# Editing a minibinder against the RIMS2 PDZ domain

The target is the PDZ domain of human regulating synaptic membrane exocytosis protein 2 (RIMS2): DGSVPRDSGAMLGLKVVGGKMTESGRLCAFITKVKKGSLADTVGHLRPGDEVLEWNGRLLQGATFEEVYNIILESKPEPQVELVVSR

The starting design is a 68-residue minibinder: GRKRIKYMVMLLRFDPETGMLEILKEFLFDDPDITEEKVDRRADELAEKYGADLVVILPEEADEDEDQ

The two are predicted to dock like this:
Amino acid sequence: DGSVPRDSGAMLGLKVVGGKMTESGRLCAFITKVKKGSLADTVGHLRPGDEVLEWNGRLLQGATFEEVYNIILESKPEPQVELVVSR
Amino acid sequence: GRKRIKYMVMLLRFDPETGMLEILKEFLFDDPDITEEKVDRRADELAEKYGADLVVILPEEADEDEDQ
Repeated sequence: DGSVPRDSGAMLGLKVVGGKMTESGRLCAFITKVKKGSLADTVGHLRPGDEVLEWNGRLLQGATFEEVYNIILESKPEPQVELVVSR
Repeated sequence: GRKRIKYMVMLLRFDPETGMLEILKEFLFDDPDITEEKVDRRADELAEKYGADLVVILPEEADEDEDQ
């Protein structure tokens, strides 16, 4: 929704893609888009190409599809989304 | 069987008052000739449609592809 005034950083504005899958089905999650003016941009200073290593303290690096999915689901009740990234 | 990649797209919304994420919708893209580029483009369209502010695309190996 590009026509709605952007709240001052209320929008997370992040796109994450599991980019590489190994033979065991393990993957690496990467940020591919960061919406300008969003929390990911202004507070997190995230950039396309950053690898997401941890999500709310849980390791995403080398996780399987199911593990990543469950980590995101378990993040729903938490009061903040904290990412550890590597460039 | 053949190995191919299917993609799940998760659309989520972040509630800044509680800090919680909510899953708005999930889509499975399982076409034999699906590509990451097609999924990426479609995910952006769906995110706009559903008002998502977090988009997660996850690849998964299709376990088998039966010819019957």

## The site

The binder's third strand runs alongside the target's Gly13 to Gly18, joined by backbone hydrogen bonds. Binder Leu54 meets target Leu12, Leu14 and Trp55, while binder Val56 and Leu58 face the target helix carrying Phe65, Val68, Tyr69 and Ile72. The binder's other strands also reach that helix, and its own helix offers acidic side chains to target Lys15 and Lys33.

All structures and outcomes here are computed, and none has been measured. Each mutant is built on the best design so far, called the template, and compared with it.

## p.Met8Leu and p.Asp40Ser

Met8, on the binder's first strand, rests against target Phe65 and Tyr69. Asp40, on its helix, forms a salt bridge with target Lys15. The pair of edits is predicted to weaken binding and is dropped.

Leu8 touches the same rings, while Ser40 offers target Lys15 a neutral hydrogen bond. Losing the charge pair may matter in this setting, but neither edit can be singled out.

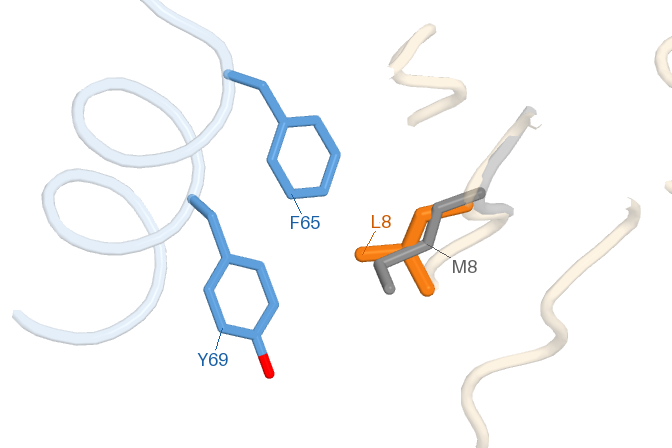
The p.Met8Leu edit, with the old side chain gray, the new one orange, and target Phe65 and Tyr69 blue. The close-ups each come from a single predicted structure, whose polar contacts are dashed; the discussion ignores those that don't recur across predictions.

## p.Leu21Glu and p.Val55Ile

Binder Leu21, on the second strand, touches target Val81. Binder Val55 pairs its backbone with target Leu14 and Val16 and leans on Lys15. Predicted binding is about the same, so the template stays.

Both replacements keep those contacts. Isoleucine is branched like valine and suits a strand, which probably makes it an easy substitute.

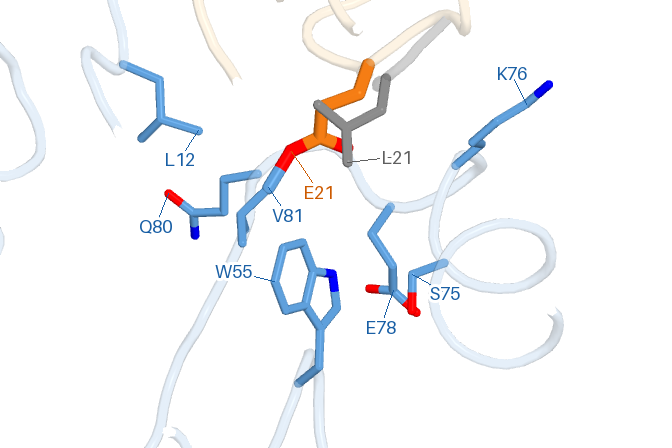
The p.Leu21Glu edit amid target residues including Lys76, Gln80 and Val81.

## p.Glu48Asn and p.Val55Glu

Glu48, on the binder's helix, has no lasting target contact, while Val55 lies against target Lys15. This mutant leaves predicted binding essentially unchanged and is set aside.

Glu55 keeps the strand pairing and adds a salt bridge to target Lys15, but binder Pro59 loses its contacts. The gain and loss may offset each other.

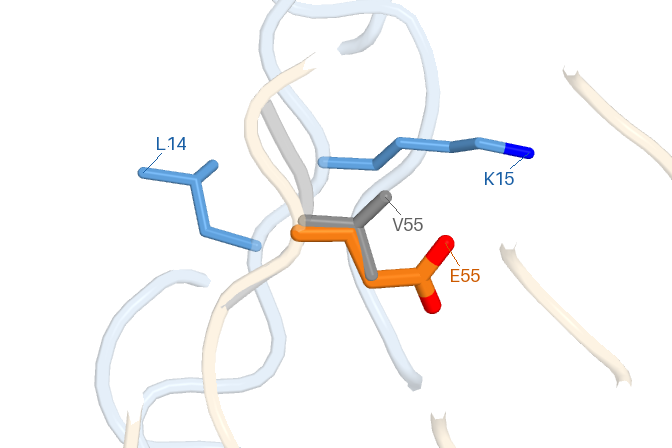
The p.Val55Glu edit beside target Leu14 and Lys15.

## p.Pro16Asp, p.Val55Glu and p.Glu61Trp

Pro16, in a binder loop, grazes target Ala10. On the third strand, Val55 touches target Lys15 and Glu61 touches target Met21. No appreciable change in binding is predicted, and the template stands.

The salt bridge from Glu55 to target Lys15 appears again, and Trp61 hydrogen-bonds to the backbone of target Gly19. However, the binder shifts, and its Asp53 loses a backbone bond to target Leu14, suggesting a trade between the strand's ends.

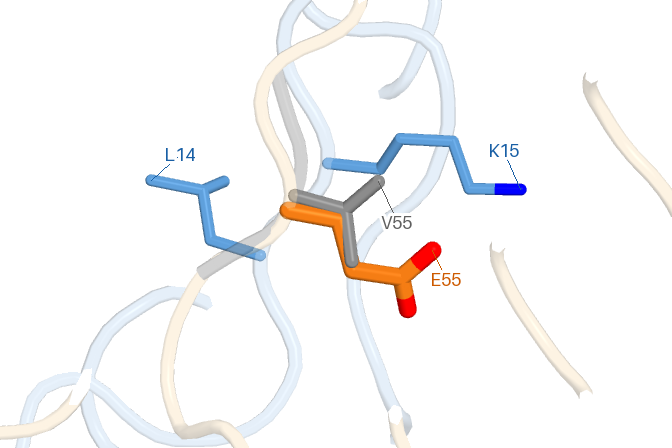
Target Leu14 and Lys15 around the p.Val55Glu edit.

## p.Leu21Glu and p.Pro59Phe

Binder Leu21 contacts target Val81, and Pro59, late in the third strand, sits against target Gly18, Met21 and Leu27. Modelled binding holds level, so neither edit is kept.

Phe59 lies along target Val17 to Gly19 and Met21, with backbone bonds to target Gly18 and Lys20. Replacing proline frees a backbone NH for pairing, yet the added contacts bring no evident benefit here.

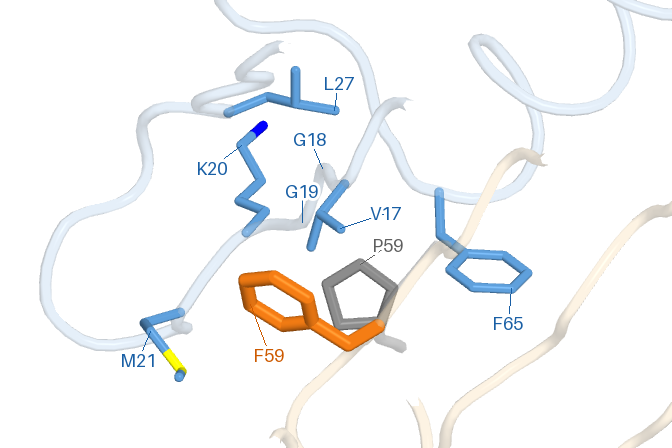
The p.Pro59Phe edit with target Val17 to Met21, Leu27 and Phe65.

## p.Pro16Leu, p.Asp53Tyr and p.Val55Gln

Binder Pro16 only brushes target Ala10. Asp53, early in the third strand, touches target Met11 and pairs with target Gly13 and Leu14, and Val55 continues that pairing. Together the edits are predicted to weaken binding greatly, and they are discarded.

The binder can no longer be placed reliably, so contacts cannot explain the loss. One possibility is that a bulky ring at position 53 disturbs the start of the paired strand.

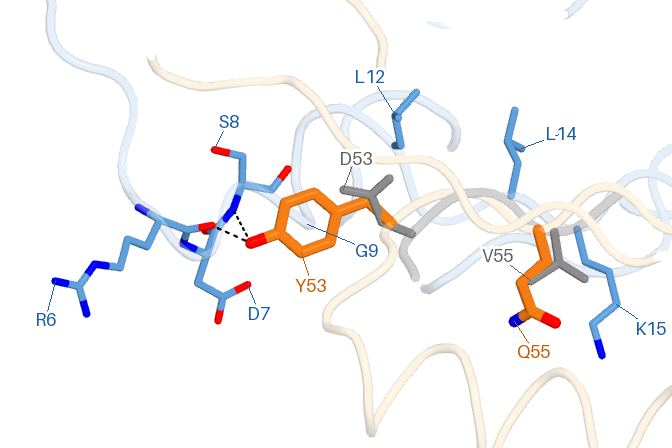
The p.Asp53Tyr and p.Val55Gln edits with target Arg6 to Gly9, Leu12, Leu14 and Lys15.

## p.Asp53Glu and p.Pro59Gln

These positions bracket the binder's paired stretch, with Asp53 by target Met11 and Pro59 by target Gly18, Met21 and Leu27. The mutant is predicted to strengthen binding and becomes the template.

The longer Glu53 reaches the backbone of target Leu12 with a hydrogen bond. Gln59 pairs with target Gly18 and touches Lys20, which gains a salt bridge from binder Glu36. Securing both ends together may help, although Phe59 showed that extra pairing does not guarantee a gain.

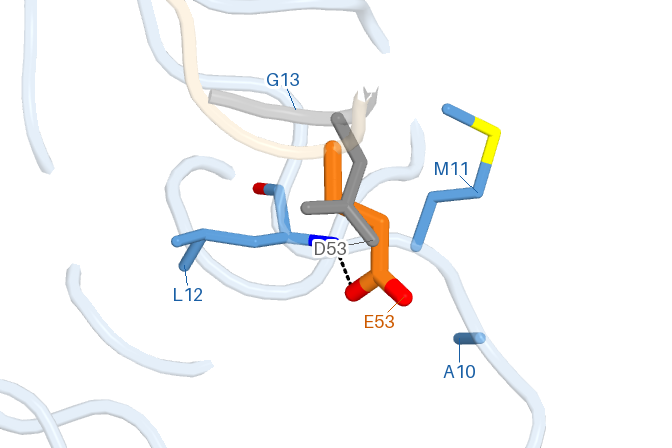
The p.Asp53Glu edit beside target Ala10 to Gly13.

## p.Met8Phe and p.Ile57Tyr

Binder Met8 touches target Phe65 and Tyr69, while Ile57, midway along the third strand, pairs with target Val16 and Gly18. These edits are predicted to weaken binding sharply and are rejected.

Phe8 keeps its neighbours, and Tyr57 adds a hydrogen bond to target Lys15. But binder Glu53 loses its hold on target Met11, Leu12 and Leu14, so accommodating the rings may pull that end of the strand loose.

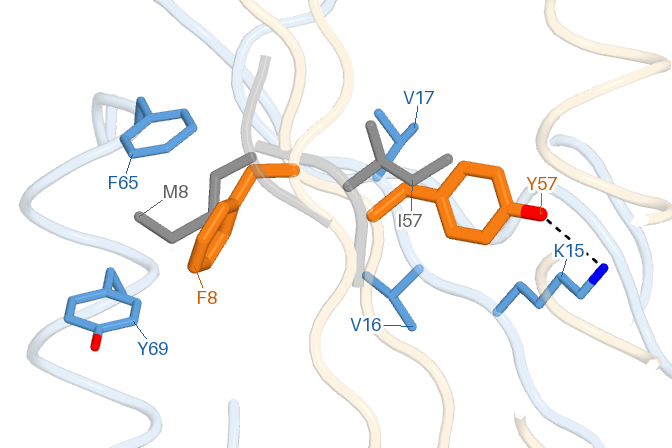
The p.Ile57Tyr and p.Met8Phe edits with target Lys15 to Val17, Phe65 and Tyr69.

## p.Met8Leu and p.Glu60Tyr

Binder Met8 and third-strand Glu60 both touch target Phe65, and Met8 also meets target Tyr69. Computed binding hardly moves, leaving the template in place.

The new side chains keep the same partners, so this aromatic patch appears to accept some variety around it.

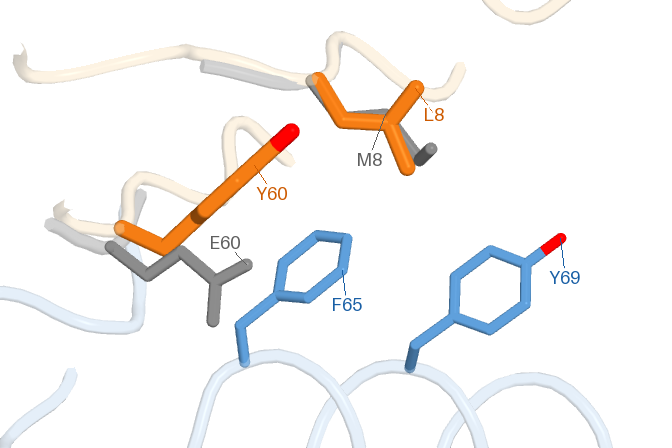
The p.Met8Leu and p.Glu60Tyr edits near target Phe65 and Tyr69.

## p.Glu36Tyr and p.Glu53Asp

Glu36, on the binder's helix, forms a salt bridge with target Lys20. Binder Glu53 hydrogen-bonds to the backbone of target Leu12. This combination is predicted to weaken binding and is not carried forward.

Tyr36 settles against target Val17 and gives up the salt bridge, whereas Asp53 retains the bond to target Leu12. That makes position 36 the likelier cause, though it is not tested alone.

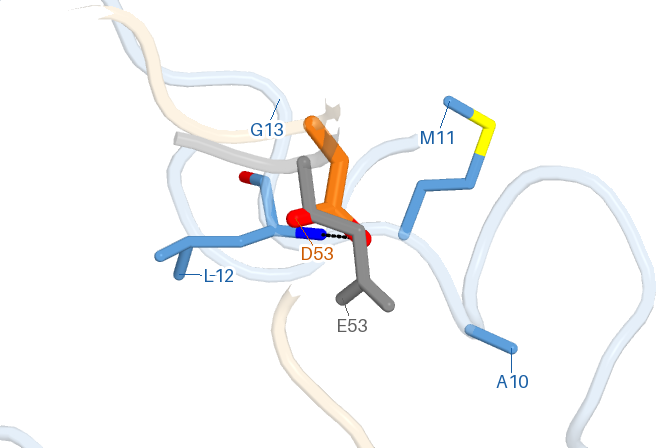
The p.Glu53Asp edit next to target Ala10 to Gly13.

## p.Glu53Asp and p.Gln59Glu

Binder Glu53 reaches the backbone of target Leu12, and Gln59 pairs with target Gly18 while touching Lys20. The prediction is for much the same binding, so the template is retained.

Asp53 loses the bond to target Leu12 this time, while Glu59 gains a salt bridge to target Lys20. The effects may cancel, or both may be small.

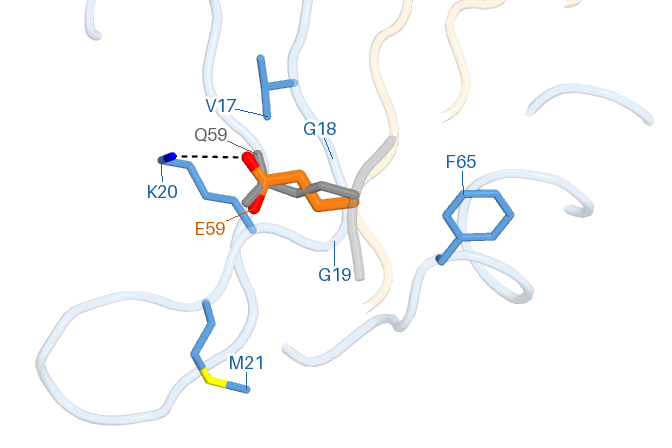
The p.Gln59Glu edit with target Val17 to Met21 and Phe65.

## p.Glu26Trp and p.Leu54Phe

Glu26, on the binder's second strand, hydrogen-bonds to target Tyr69. Binder Leu54 nestles among target Leu12, Leu14 and Trp55. A large weakening of binding is predicted, and both edits are dropped.

No dependable bound arrangement emerges. Phenylalanine may overfill the leucine's hydrophobic pocket, or tryptophan may fit poorly beside target Tyr69.

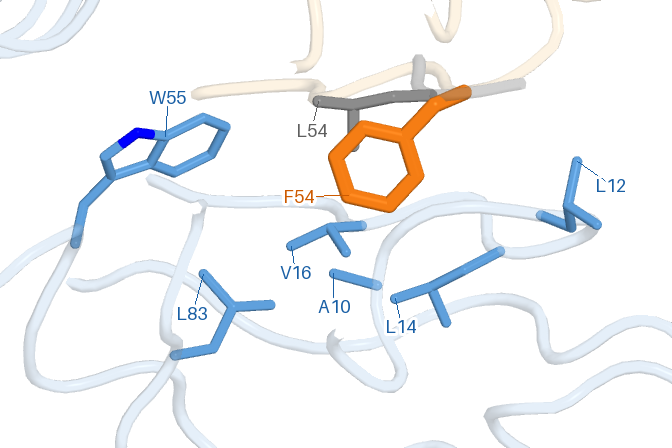
The p.Leu54Phe edit among target residues including Leu12, Leu14, Val16 and Trp55.

## p.Asp40Ser and p.Gln59Met

Binder Asp40 pairs its charge with target Lys15, and Gln59 lies against target Lys20. The edits are predicted to strengthen binding slightly, and both enter the template.

Ser40 hydrogen-bonds to target Lys15. Met59 keeps the backbone bond to target Gly18 and adds contact with Val17. Since Ser40 also appeared in a mutant with weaker predicted binding, methionine's flexible, nonpolar chain is the more plausible contributor, but it is not isolated.

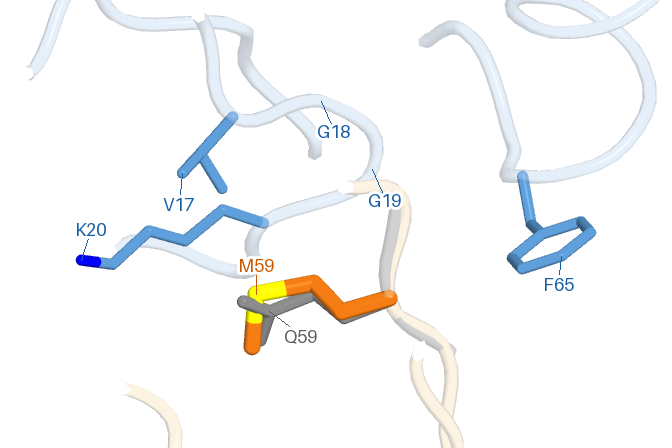
The p.Gln59Met edit alongside target Val17 to Lys20 and Phe65.

## p.Glu53Trp and p.Ile57Phe

Binder Glu53 engages target Met11 to Leu14, while Ile57 pairs with target Val16 and Gly18 and touches Val17. The mutant is predicted to weaken binding severely and is discarded.

Its position on the target is too uncertain to read contacts from. Aromatic rings at each position have already accompanied large losses, which suggests limited room there.

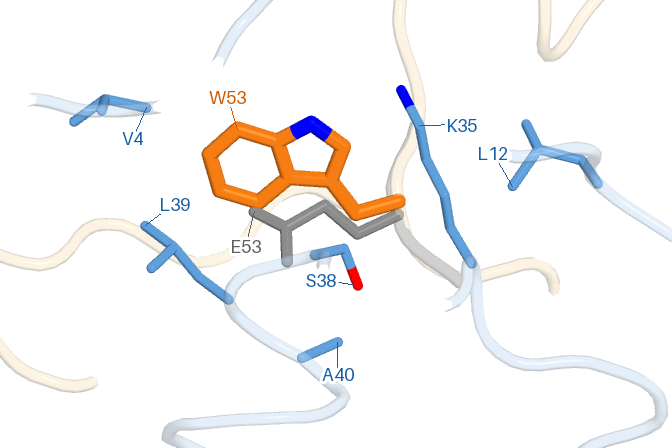
The p.Glu53Trp edit, with the old binder laid onto the new pose, near target Val4, Leu12, Lys35 and Ser38 to Ala40.

## p.Lys3Arg, p.Ile5Met and p.Asp67Asn

Lys3 and Asp67 lie in binder loops and Ile5 in the first strand, all without persistent target contact. The trio is predicted to strengthen binding a little and is carried forward.

The replacements make no lasting contact either, so the interface does not explain the gain.

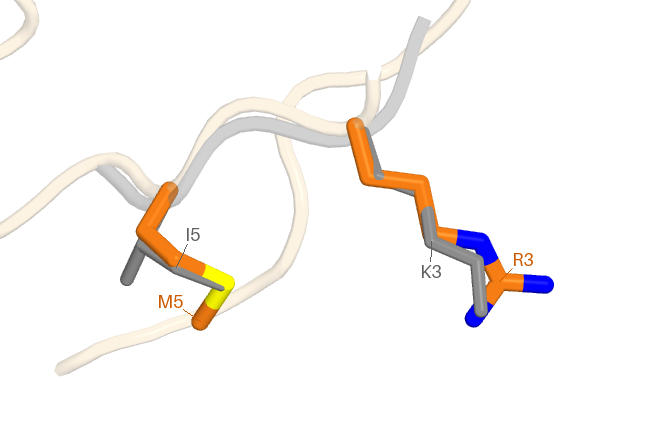
The p.Lys3Arg and p.Ile5Met edits, with no target residue near enough to draw.

## p.Ile23Val and p.Glu53Asp

Ile23, on the binder's second strand, touches target Lys76, and Glu53 bonds to the backbone of target Leu12. Expected binding stays about level, and the template is unchanged.

Val23 still reaches target Lys76. Asp53 exchanges its hydrogen bond to target Leu12 for a salt bridge to target Arg6 and keeps the strand pairing. Either acid seems workable here.

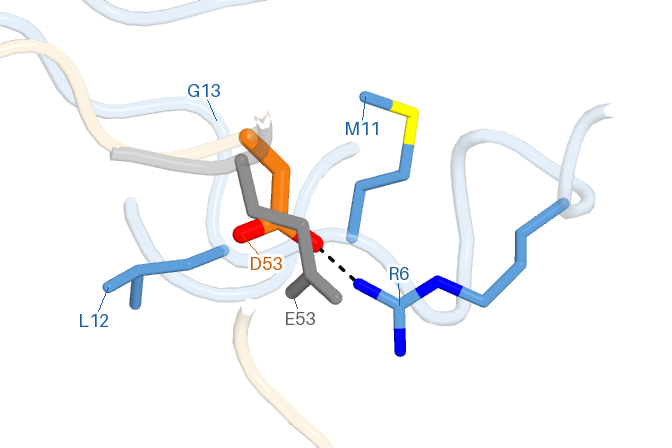
The p.Glu53Asp edit with target Arg6, Met11, Leu12 and Gly13.

## p.Ile23Glu and p.Leu58Pro

Binder Ile23 leans on target Lys76, while Leu58 contacts target Gly18, Phe65, Val68 and Tyr69. Binding is predicted to be roughly unchanged, and neither edit is adopted.

Glu23 only skims the target helix. Pro58 keeps the helix contacts, but binder Met59 loses its backbone bond to target Gly18. Proline usually disrupts strands, and new contacts from binder Lys6, Met10 and Leu12 to the target helix may compensate.

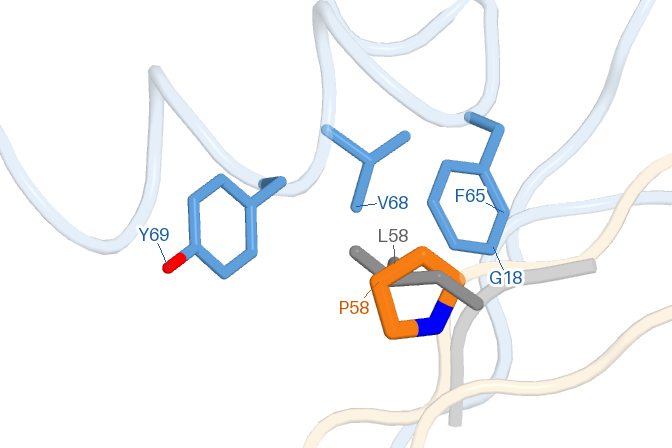
The p.Leu58Pro edit facing target Gly18, Phe65, Val68 and Tyr69.

## The final design

The best design overall carries p.Lys3Arg, p.Ile5Met, p.Asp40Ser, p.Asp53Glu, p.Pro59Met and p.Asp67Asn: GRRRMKYMVMLLRFDPETGMLEILKEFLFDDPDITEEKVSRRADELAEKYGAELVVILMEEADEDENQ

It is predicted to bind far more strongly than the starting design, with moderate confidence in the modelled interface.

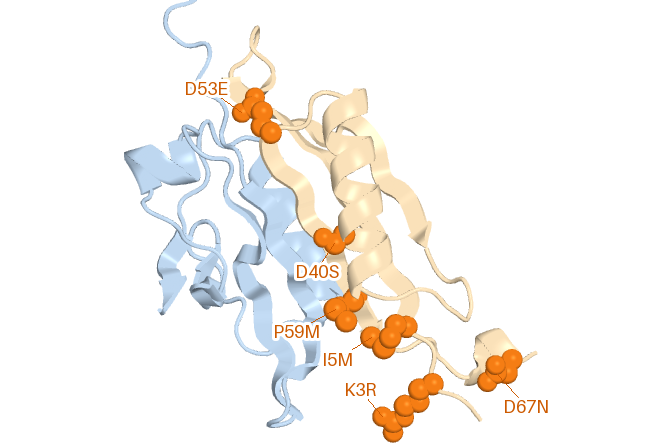
The final complex, with the target pale blue, the binder pale orange and side chains that differ from the start as orange spheres.

## What this target wants

The predictions favor a binder strand, positions 53 to 59, paired with target Gly13 to Gly18. Aliphatic side chains line it: Leu54 against target Leu12, Leu14 and Trp55, Ile57 against target Val17, and Val56 and Leu58 against the target helix. Binder Met8, Met10 and Glu26 surround target Tyr69.

They also favor an acid at position 53 and a flexible side chain such as methionine or glutamine at 59. On the binder's helix, Glu36 and Asp44 complement target Lys20, Lys15 and Lys33, while serine can serve at 40. Positions 21, 23 and 60 tolerate the substitutions tried, and 55 accepts isoleucine or glutamate.

The main thing to avoid is aromatic bulk at binder positions 53, 54 and 57. Every mutant carrying it is predicted to bind far more weakly, although each includes other edits that may share the blame.